Antibody design against a clostridial nucleotidyltransferase domain-containing protein

This site asked an antibody to grip a largely helical surface where long, flexible lysines and arginines lay among asparagines and a few aromatic rings. Such polar groups are well solvated, and a binder that covers them has to replace the interactions they had with water. The target was a nucleotidyltransferase domain-containing protein from Clostridia. All structures were modelled and all binding effects predicted from them, not measured.

Target sequence: MSLNNLDLNDSQRKALYQLKKRINNKYSIVETLVFGSVARNEAEIGSDLDVLVLTNKGMSHKEKHEIYALVTEVNLEYNTNLSVLIVDKVGWESGLYSVLPIKDEIKRDGVRF

Starting antibody Fv: VH: QVQLVQSGAEVKKPGASVKVSCKASGYTFTSYYIHWVRQAPGQGLEYMGWIRPTSGSTNYAQKFQGRVTMTRDTSISTVYMEVRRLRSDDTAVYYCATDEGDTDVWGQGTLVTVSS VL: DIVMTQSPSSLSASVGDRVTITCRASQNINNYLHWYQHEPGKAPKLLIYAADFLAGGVTSRFSGSGSGTDFTLTISTLQPEDFATYYCLQGNSQILTFGGGTKVDIK

Folding the sequences together gives this model.
Amino acid sequence: MSLNNLDLNDSQRKALYQLKKRINNKYSIVETLVFGSVARNEAEIGSDLDVLVLTNKGMSHKEKHEIYALVTEVNLEYNTNLSVLIVDKVGWESGLYSVLPIKDEIKRDGVRF
Amino acid sequence: QVQLVQSGAEVKKPGASVKVSCKASGYTFTSYYIHWVRQAPGQGLEYMGWIRPTSGSTNYAQKFQGRVTMTRDTSISTVYMEVRRLRSDDTAVYYCATDEGDTDVWGQGTLVTVSS
Amino acid sequence: DIVMTQSPSSLSASVGDRVTITCRASQNINNYLHWYQHEPGKAPKLLIYAADFLAGGVTSRFSGSGSGTDFTLTISTLQPEDFATYYCLQGNSQILTFGGGTKVDIK
């Protein structure tokens, strides 16, 4: 499944590309995925564009806030509503998130980009 | 406006080293990767590697491992690319480049000529 | 490194022709494929980024398509200033790689 299969406008596609690029400039990321109502093609006008950012290592509170600042910048620049969930690979595969329903949702519906 | 200005042309002998500078202006130097690309006369574009100015982290294309070193001086918004043990086939125009929005920014190029 | 195979390596065309250039990646690179126009002695010029987005300031005669491993650059109506060498560049991995280039010459 690719982003081309989702109902995204050009601003949203540019925003996703720019977000990944800007995060990757500062941090090592494993994957980025769209999830939630957009990934299910169930989004309404104004819905958040939910993004999982899977990182190689755990991130401090300060580092997460730097990523949130990048999300804010991209949202303002492209007039989008990106919302991110930041999880490290260990926490995702075997830690806190490994048993939560949101992991099953993302495994089922998530679209890598 | 983001600009990248490179050091001037150099003539070197085989076996020597060359260090090309790339000075950034018009934005916070810690924004994005600086990439290095070269083009030998009559050849295609060849990717060399990147440096992250914020951390100094680098990664080099396999061909250049062991001969290329990239460094930065954040106090003057400058990155450096050094090629050691020069050979005549290292003669090329060397470019630094970075991304900006929906386009990219390239330095003007630095001709390095390696001749005996 | 991801290997990018570009074809043809050269072609001859007339002003007004539709030109198509292809690029194949040795593995999936999603849509992280960029197209450059290059004249010797000048810096490369970005035409298309992320497979199909037109770069700022670039004429709409250029278009890109594809995803995964197979990508295409199209020049709809070739102009005199379009005779140059074209390169694809993958940006999916830590080390970027150029295709071998396609030289577009006057027929």

Residues are numbered sequentially along each chain, not by an antibody scheme. At the start, heavy-chain Y33 and R52 hydrogen-bonded to the backbone around target N24, while heavy-chain D99 and D102 paired with target K21 and K14. Light-chain Y32, H34, Y49 and A50 surrounded target Y17, and light-chain D52 formed a salt bridge with target R13.

The first variant, heavy-chain E100P, weakened predicted binding. The CDR-H3 glutamate had no consistent target contact, and the proline variant could not be placed reliably, so the contacts offered no explanation.

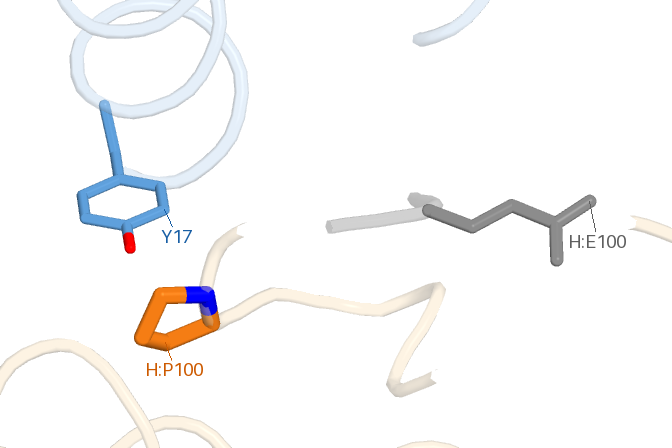
Heavy-chain E100P near target Y17, overlaid on the earlier pose, with the old side chain gray, the new one orange and target residues blue. Only one of the repeated predictions is pictured each time, with dashes for its possible hydrogen bonds; only those that persist from model to model count as bonds in the text.

Heavy-chain Y33M + light-chain Y32D made predicted binding much stronger, and both mutations were kept. The methionine still lay against target N25, with a backbone hydrogen bond to it replacing the tyrosine's bond to target N24. Heavy-chain R52 gained hydrogen bonds to target N24 and the Y27 backbone. The aspartate gave up ring packing against target Y17, K20 and F113, only grazing the first two. An acid plausibly suited this lysine-rich patch, but neither mutation was tested alone.

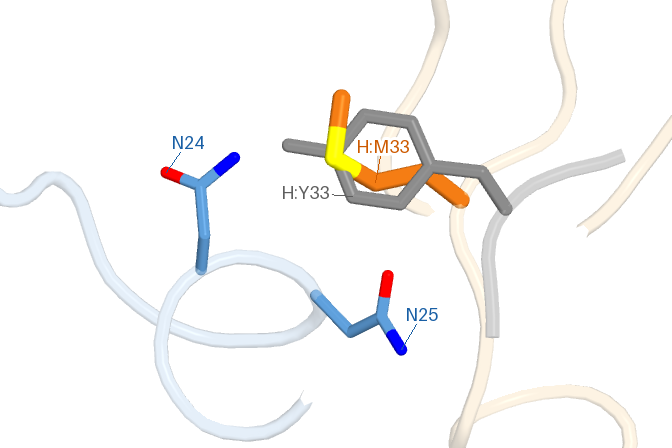
Heavy-chain Y33M beside target N24 and N25.

Heavy-chain D99N + light-chain Y49W + F53Y was predicted to be very harmful. The tryptophan spread across target K14, Y17 and Q18, but the asparagine lost the aspartate's contact with target K21, and the tyrosine kept target K14 while losing D10 and R13. Backbone hydrogen bonds to target N25 also disappeared. These losses apparently outweighed the broader packing and new hydrogen bonds to target Y17.

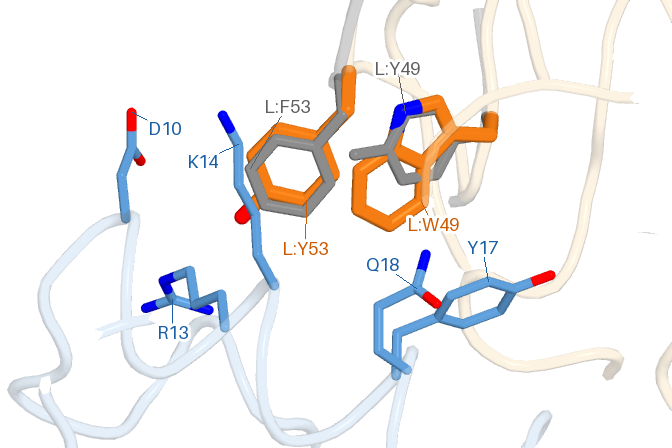
Light-chain F53Y and Y49W with target D10, R13, K14, Y17 and Q18.

With heavy-chain T54E, predicted binding was stronger, making this the best design so far. The CDR-H2 threonine had only brushed target K26, whereas the longer, negatively charged glutamate formed a salt bridge with it. That pairing probably more than repaid the hydrogen bonds lost at target N24 and N25.

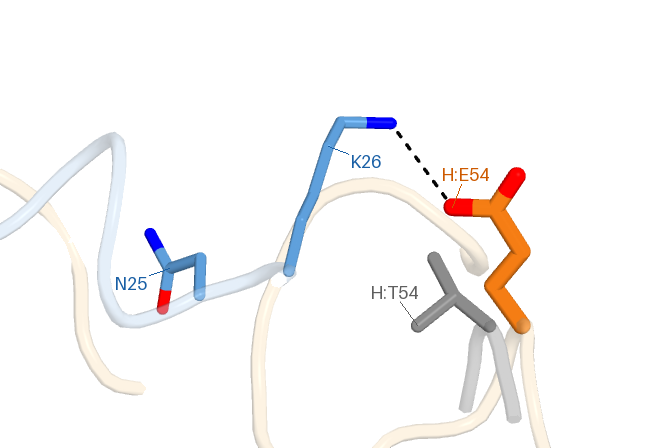
Heavy-chain T54E beside target N25 and K26.

Heavy-chain E54L + D99S + light-chain F53V left predicted binding much weaker. No reliable pose emerged, so the new contacts were unknown. Removing the acids paired with target K26 and K21 was a likely cost, as was removing the ring that covered target D10, R13 and K14.

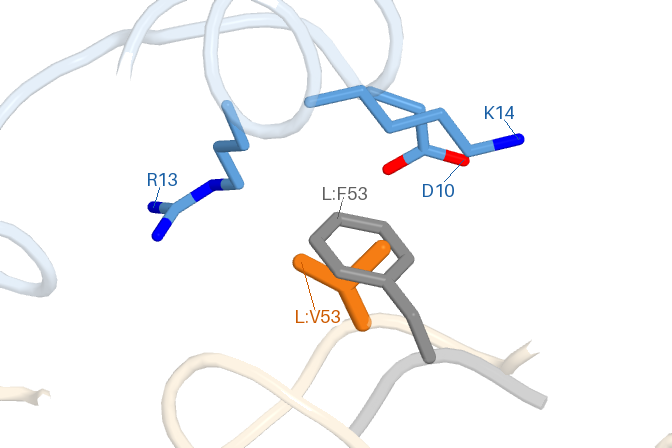
Light-chain F53V with target D10, R13 and K14.

Heavy-chain S31L + Y32D + G101T was predicted to be harmful. In CDR-H1, the aspartate turned a faint contact with target N25 into a hydrogen bond, while the leucine lost the serine's marginal touch there. The threonine skimmed target R22 and Y78 in addition to Q18. These small changes did not explain the decline.

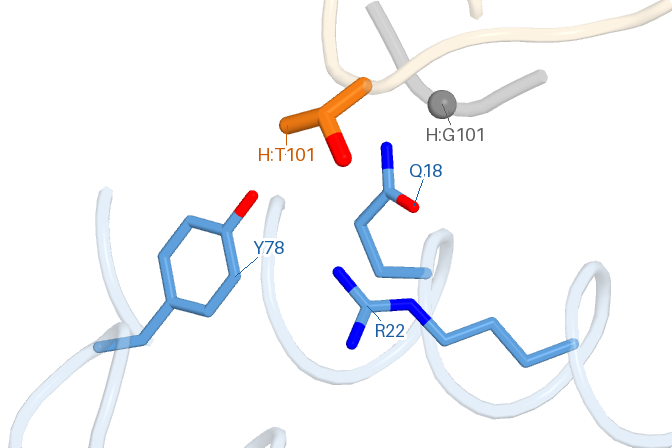
Heavy-chain G101T near target Q18, R22 and Y78.

Heavy-chain S57D + E100P + light-chain L96Y strengthened predicted binding, and all three were carried forward. None of the old residues had a steady target contact, nor did the new aspartate. The proline's backbone hydrogen-bonded to target Y17, and the tyrosine hydrogen-bonded to target K21, which lost its salt bridge to heavy-chain D99. Light-chain D32 gained a salt bridge with target K20. Because E100P alone had been unfavorable, its effect may have depended on the surrounding mutations, or its partners may have offset its cost.

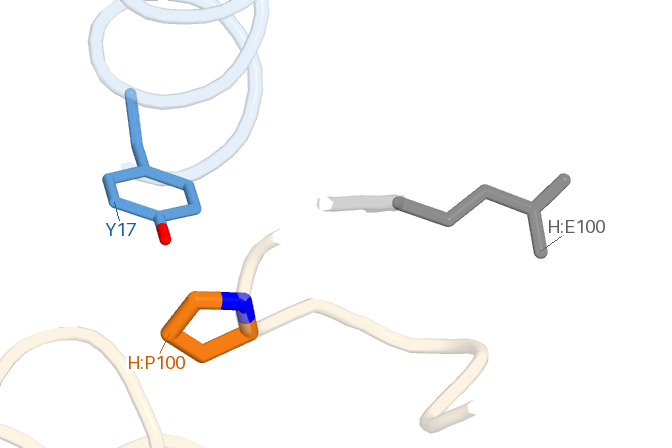
Heavy-chain E100P near target Y17, with the old binder overlaid on the new pose.

Light-chain N31W gave weaker predicted binding than this new best design. The tryptophan rested against target L3, which the asparagine had scarcely reached. However, heavy-chain E54 lost its salt bridge and heavy-chain R52 its bond to target Y27, suggesting that the bulky ring shifted the wider interface.

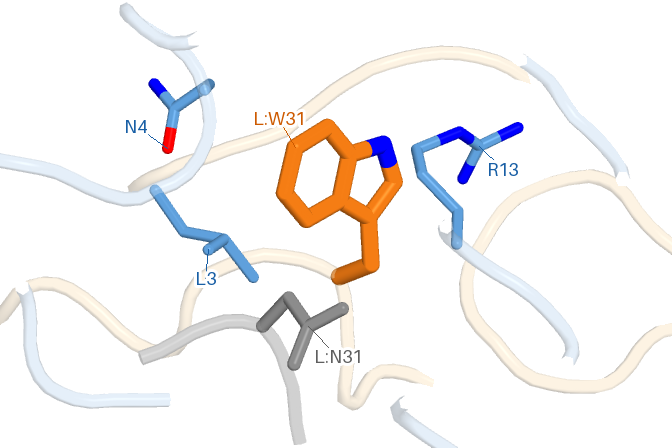
Light-chain N31W with target L3, N4 and R13.

The light-chain mutation N92T was predicted to be harmful. The CDR-L3 asparagine had hydrogen-bonded to target K20, while threonine made no lasting contact. Its shorter, branched side chain probably could not reach the lysine.

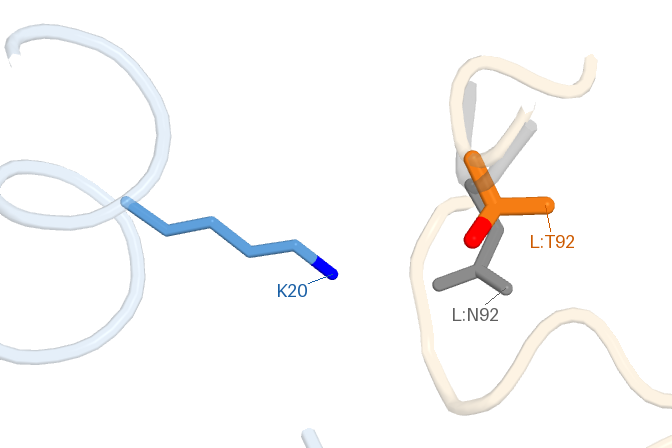
Light-chain N92T beside target K20.

For heavy-chain R52M + light-chain N30Y + F53L, predicted binding was weaker. Methionine stayed against target N25 but could not donate the arginine's hydrogen bonds to the target N24 and Y27 backbone. The tyrosine kept contact with target R112 and F113 without the asparagine's hydrogen bond, and the leucine lost target D10. Any of these losses could have contributed.

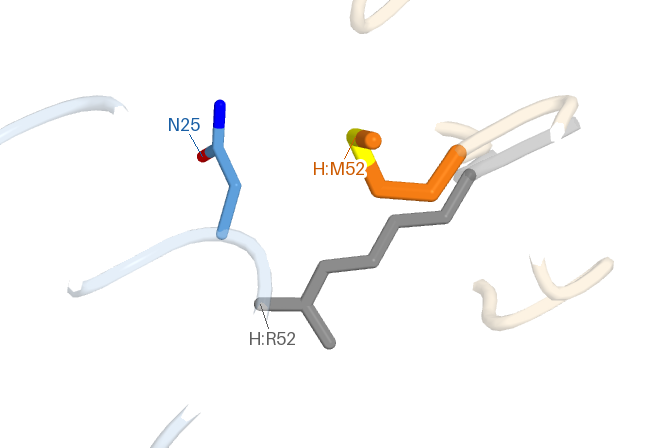
Heavy-chain R52M near target N25, with the old binder overlaid on the new pose.

Heavy-chain E54Y + D99P + light-chain D52S weakened predicted binding. The tyrosine lay against target K26 and Y27 and hydrogen-bonded to target Y27 and E66, while the proline replaced an aspartate that by then hardly met the target. Salt bridges to target K26, R13 and K20 all vanished, and the added neutral contacts seemingly could not compensate.

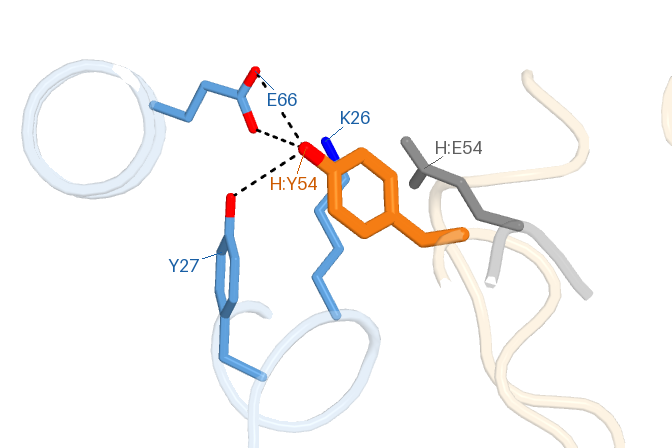
Heavy-chain E54Y with target K26, Y27 and E66.

Heavy-chain M33Y + light-chain D32E was predicted to be very harmful. The methionine had nestled against target N24 and N25, and the aspartate had bridged target K20 and K21. The variant had no trustworthy pose. Since charge was preserved, size or shape at one or both positions was the likelier problem.

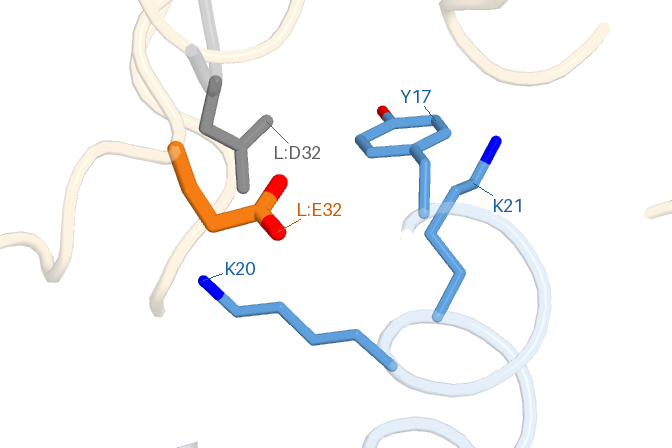
Light-chain D32E with target Y17, K20 and K21.

Heavy-chain R52N alone made predicted binding much weaker. Arginine had stretched along target N25, K26 and Y27 while bonding to the backbone, whereas asparagine only grazed target N25 and K26. Polarity without the reach appeared insufficient.

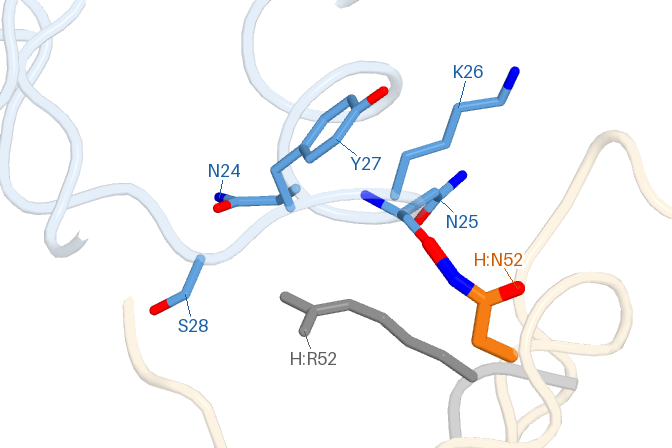
Heavy-chain R52N alongside target N24 through S28.

Under light-chain D32S + Y49P, predicted binding weakened sharply. The complex could not be modelled with confidence. Serine removed the charge facing target K20 and K21, and proline removed a ring from beside target Y17 and may also have strained the framework.

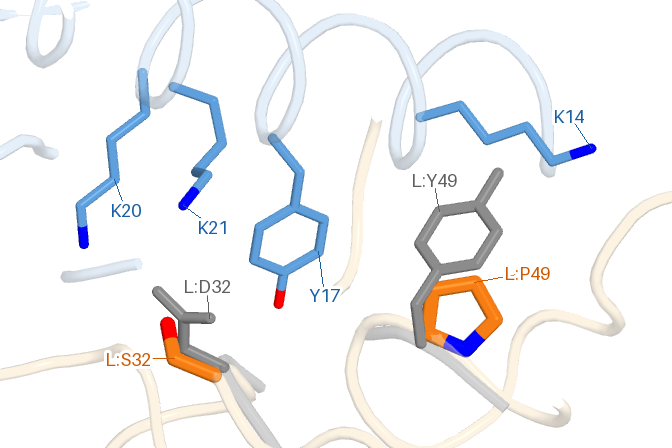
Light-chain D32S and Y49P with target K14, Y17, K20 and K21.

Light-chain N30I + H34V + G91W was predicted to be harmless but no improvement, and was not kept. Isoleucine preserved packing against target R112 and F113 without the hydrogen bond, and valine largely withdrew from target Y17. Tryptophan exchanged glycine's backbone bond to target K21 for packing across target Y17, K20 and K21. Heavy-chain D99 took over the target K21 salt bridge from light-chain D32. Gains and losses seemed to cancel.

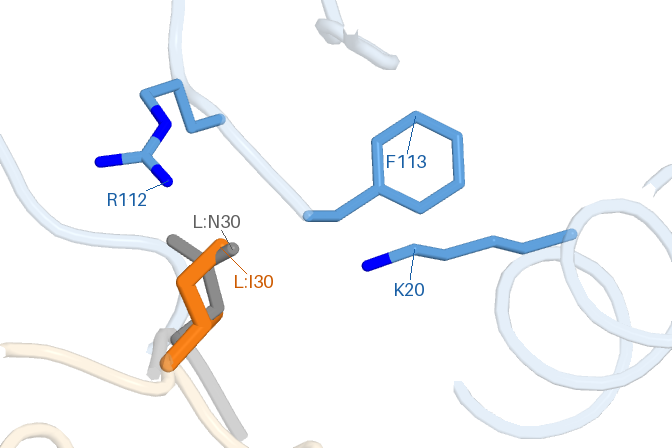
Light-chain N30I near target K20, R112 and F113.

Heavy-chain P100A + light-chain Y49L + G91V produced much weaker predicted binding. Leucine still touched target Y17, but alanine and valine lost their predecessors' backbone hydrogen bonds to target Y17 and K21, respectively. Proline and glycine have unusual backbone preferences, so replacing them may have reshaped the CDR3 loops.

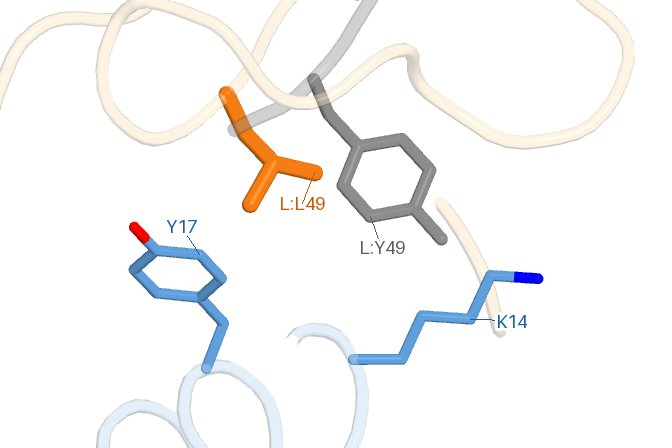
Light-chain Y49L beside target K14 and Y17.

Heavy-chain R52K + light-chain N30E was predicted to be very harmful. The glutamate traded a hydrogen bond to the target F113 backbone for a salt bridge with target R112. Lysine kept the bond to the target N24 backbone but lost target Y27, and light-chain D32 and N92 lost their bonds to target K20. Lysine may have been a poor substitute for arginine's broad guanidinium group, though its effect was not isolated.

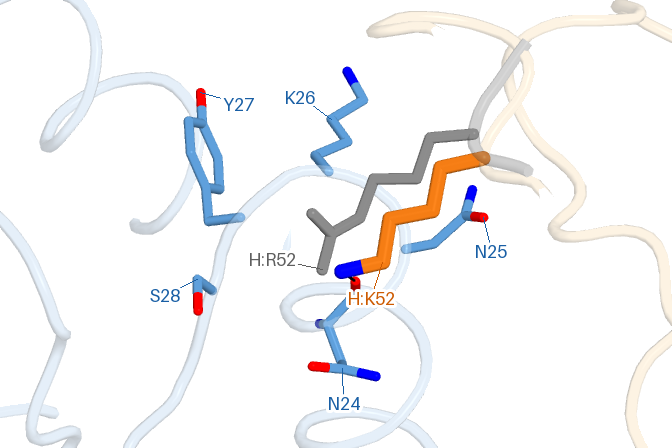
Heavy-chain R52K alongside target N24 through S28.

The best design overall carried heavy-chain Y33M + T54E + S57D + E100P and light-chain Y32D + L96Y, with much stronger predicted binding than the start.

Final sequence: VH: QVQLVQSGAEVKKPGASVKVSCKASGYTFTSYMIHWVRQAPGQGLEYMGWIRPESGDTNYAQKFQGRVTMTRDTSISTVYMEVRRLRSDDTAVYYCATDPGDTDVWGQGTLVTVSS VL: DIVMTQSPSSLSASVGDRVTITCRASQNINNDLHWYQHEPGKAPKLLIYAADFLAGGVTSRFSGSGSGTDFTLTISTLQPEDFATYYCLQGNSQIYTFGGGTKVDIK

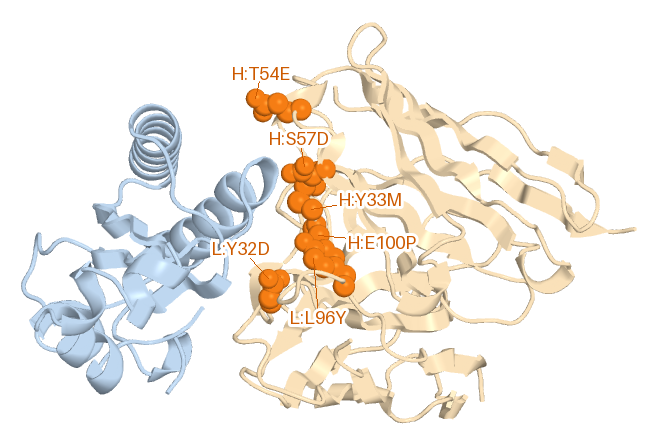
The final complex, with the target pale blue, the binder pale orange and side chains that differ from the start as orange spheres.

The predictions favor acids placed against the target's basic residues: heavy-chain E54 at target K26, light-chain D32 at target K20 and K21, and light-chain D52 at target R13. They also favor arginine at heavy-chain 52 to reach the target N24 and Y27 backbone, with heavy-chain M33 packed nearby, and hydrogen-bond acceptors for target K20 and K21 at light-chain G91, N92 and Y96. Single mutations support heavy-chain R52 and E54 and light-chain N92, while the rest are inferred from combinations.

Around these, the favored interface encloses target Y17 with light-chain H34, Y49 and A50 and the heavy-chain P100 backbone, lays light-chain F53 over target R13 and K14, and sets light-chain N30 against target R112 and F113. The predictions argue against neutralizing the paired acids, replacing the arginine, assuming that like-charged residues are interchangeable, or adding bulk whose local packing costs polar contacts elsewhere.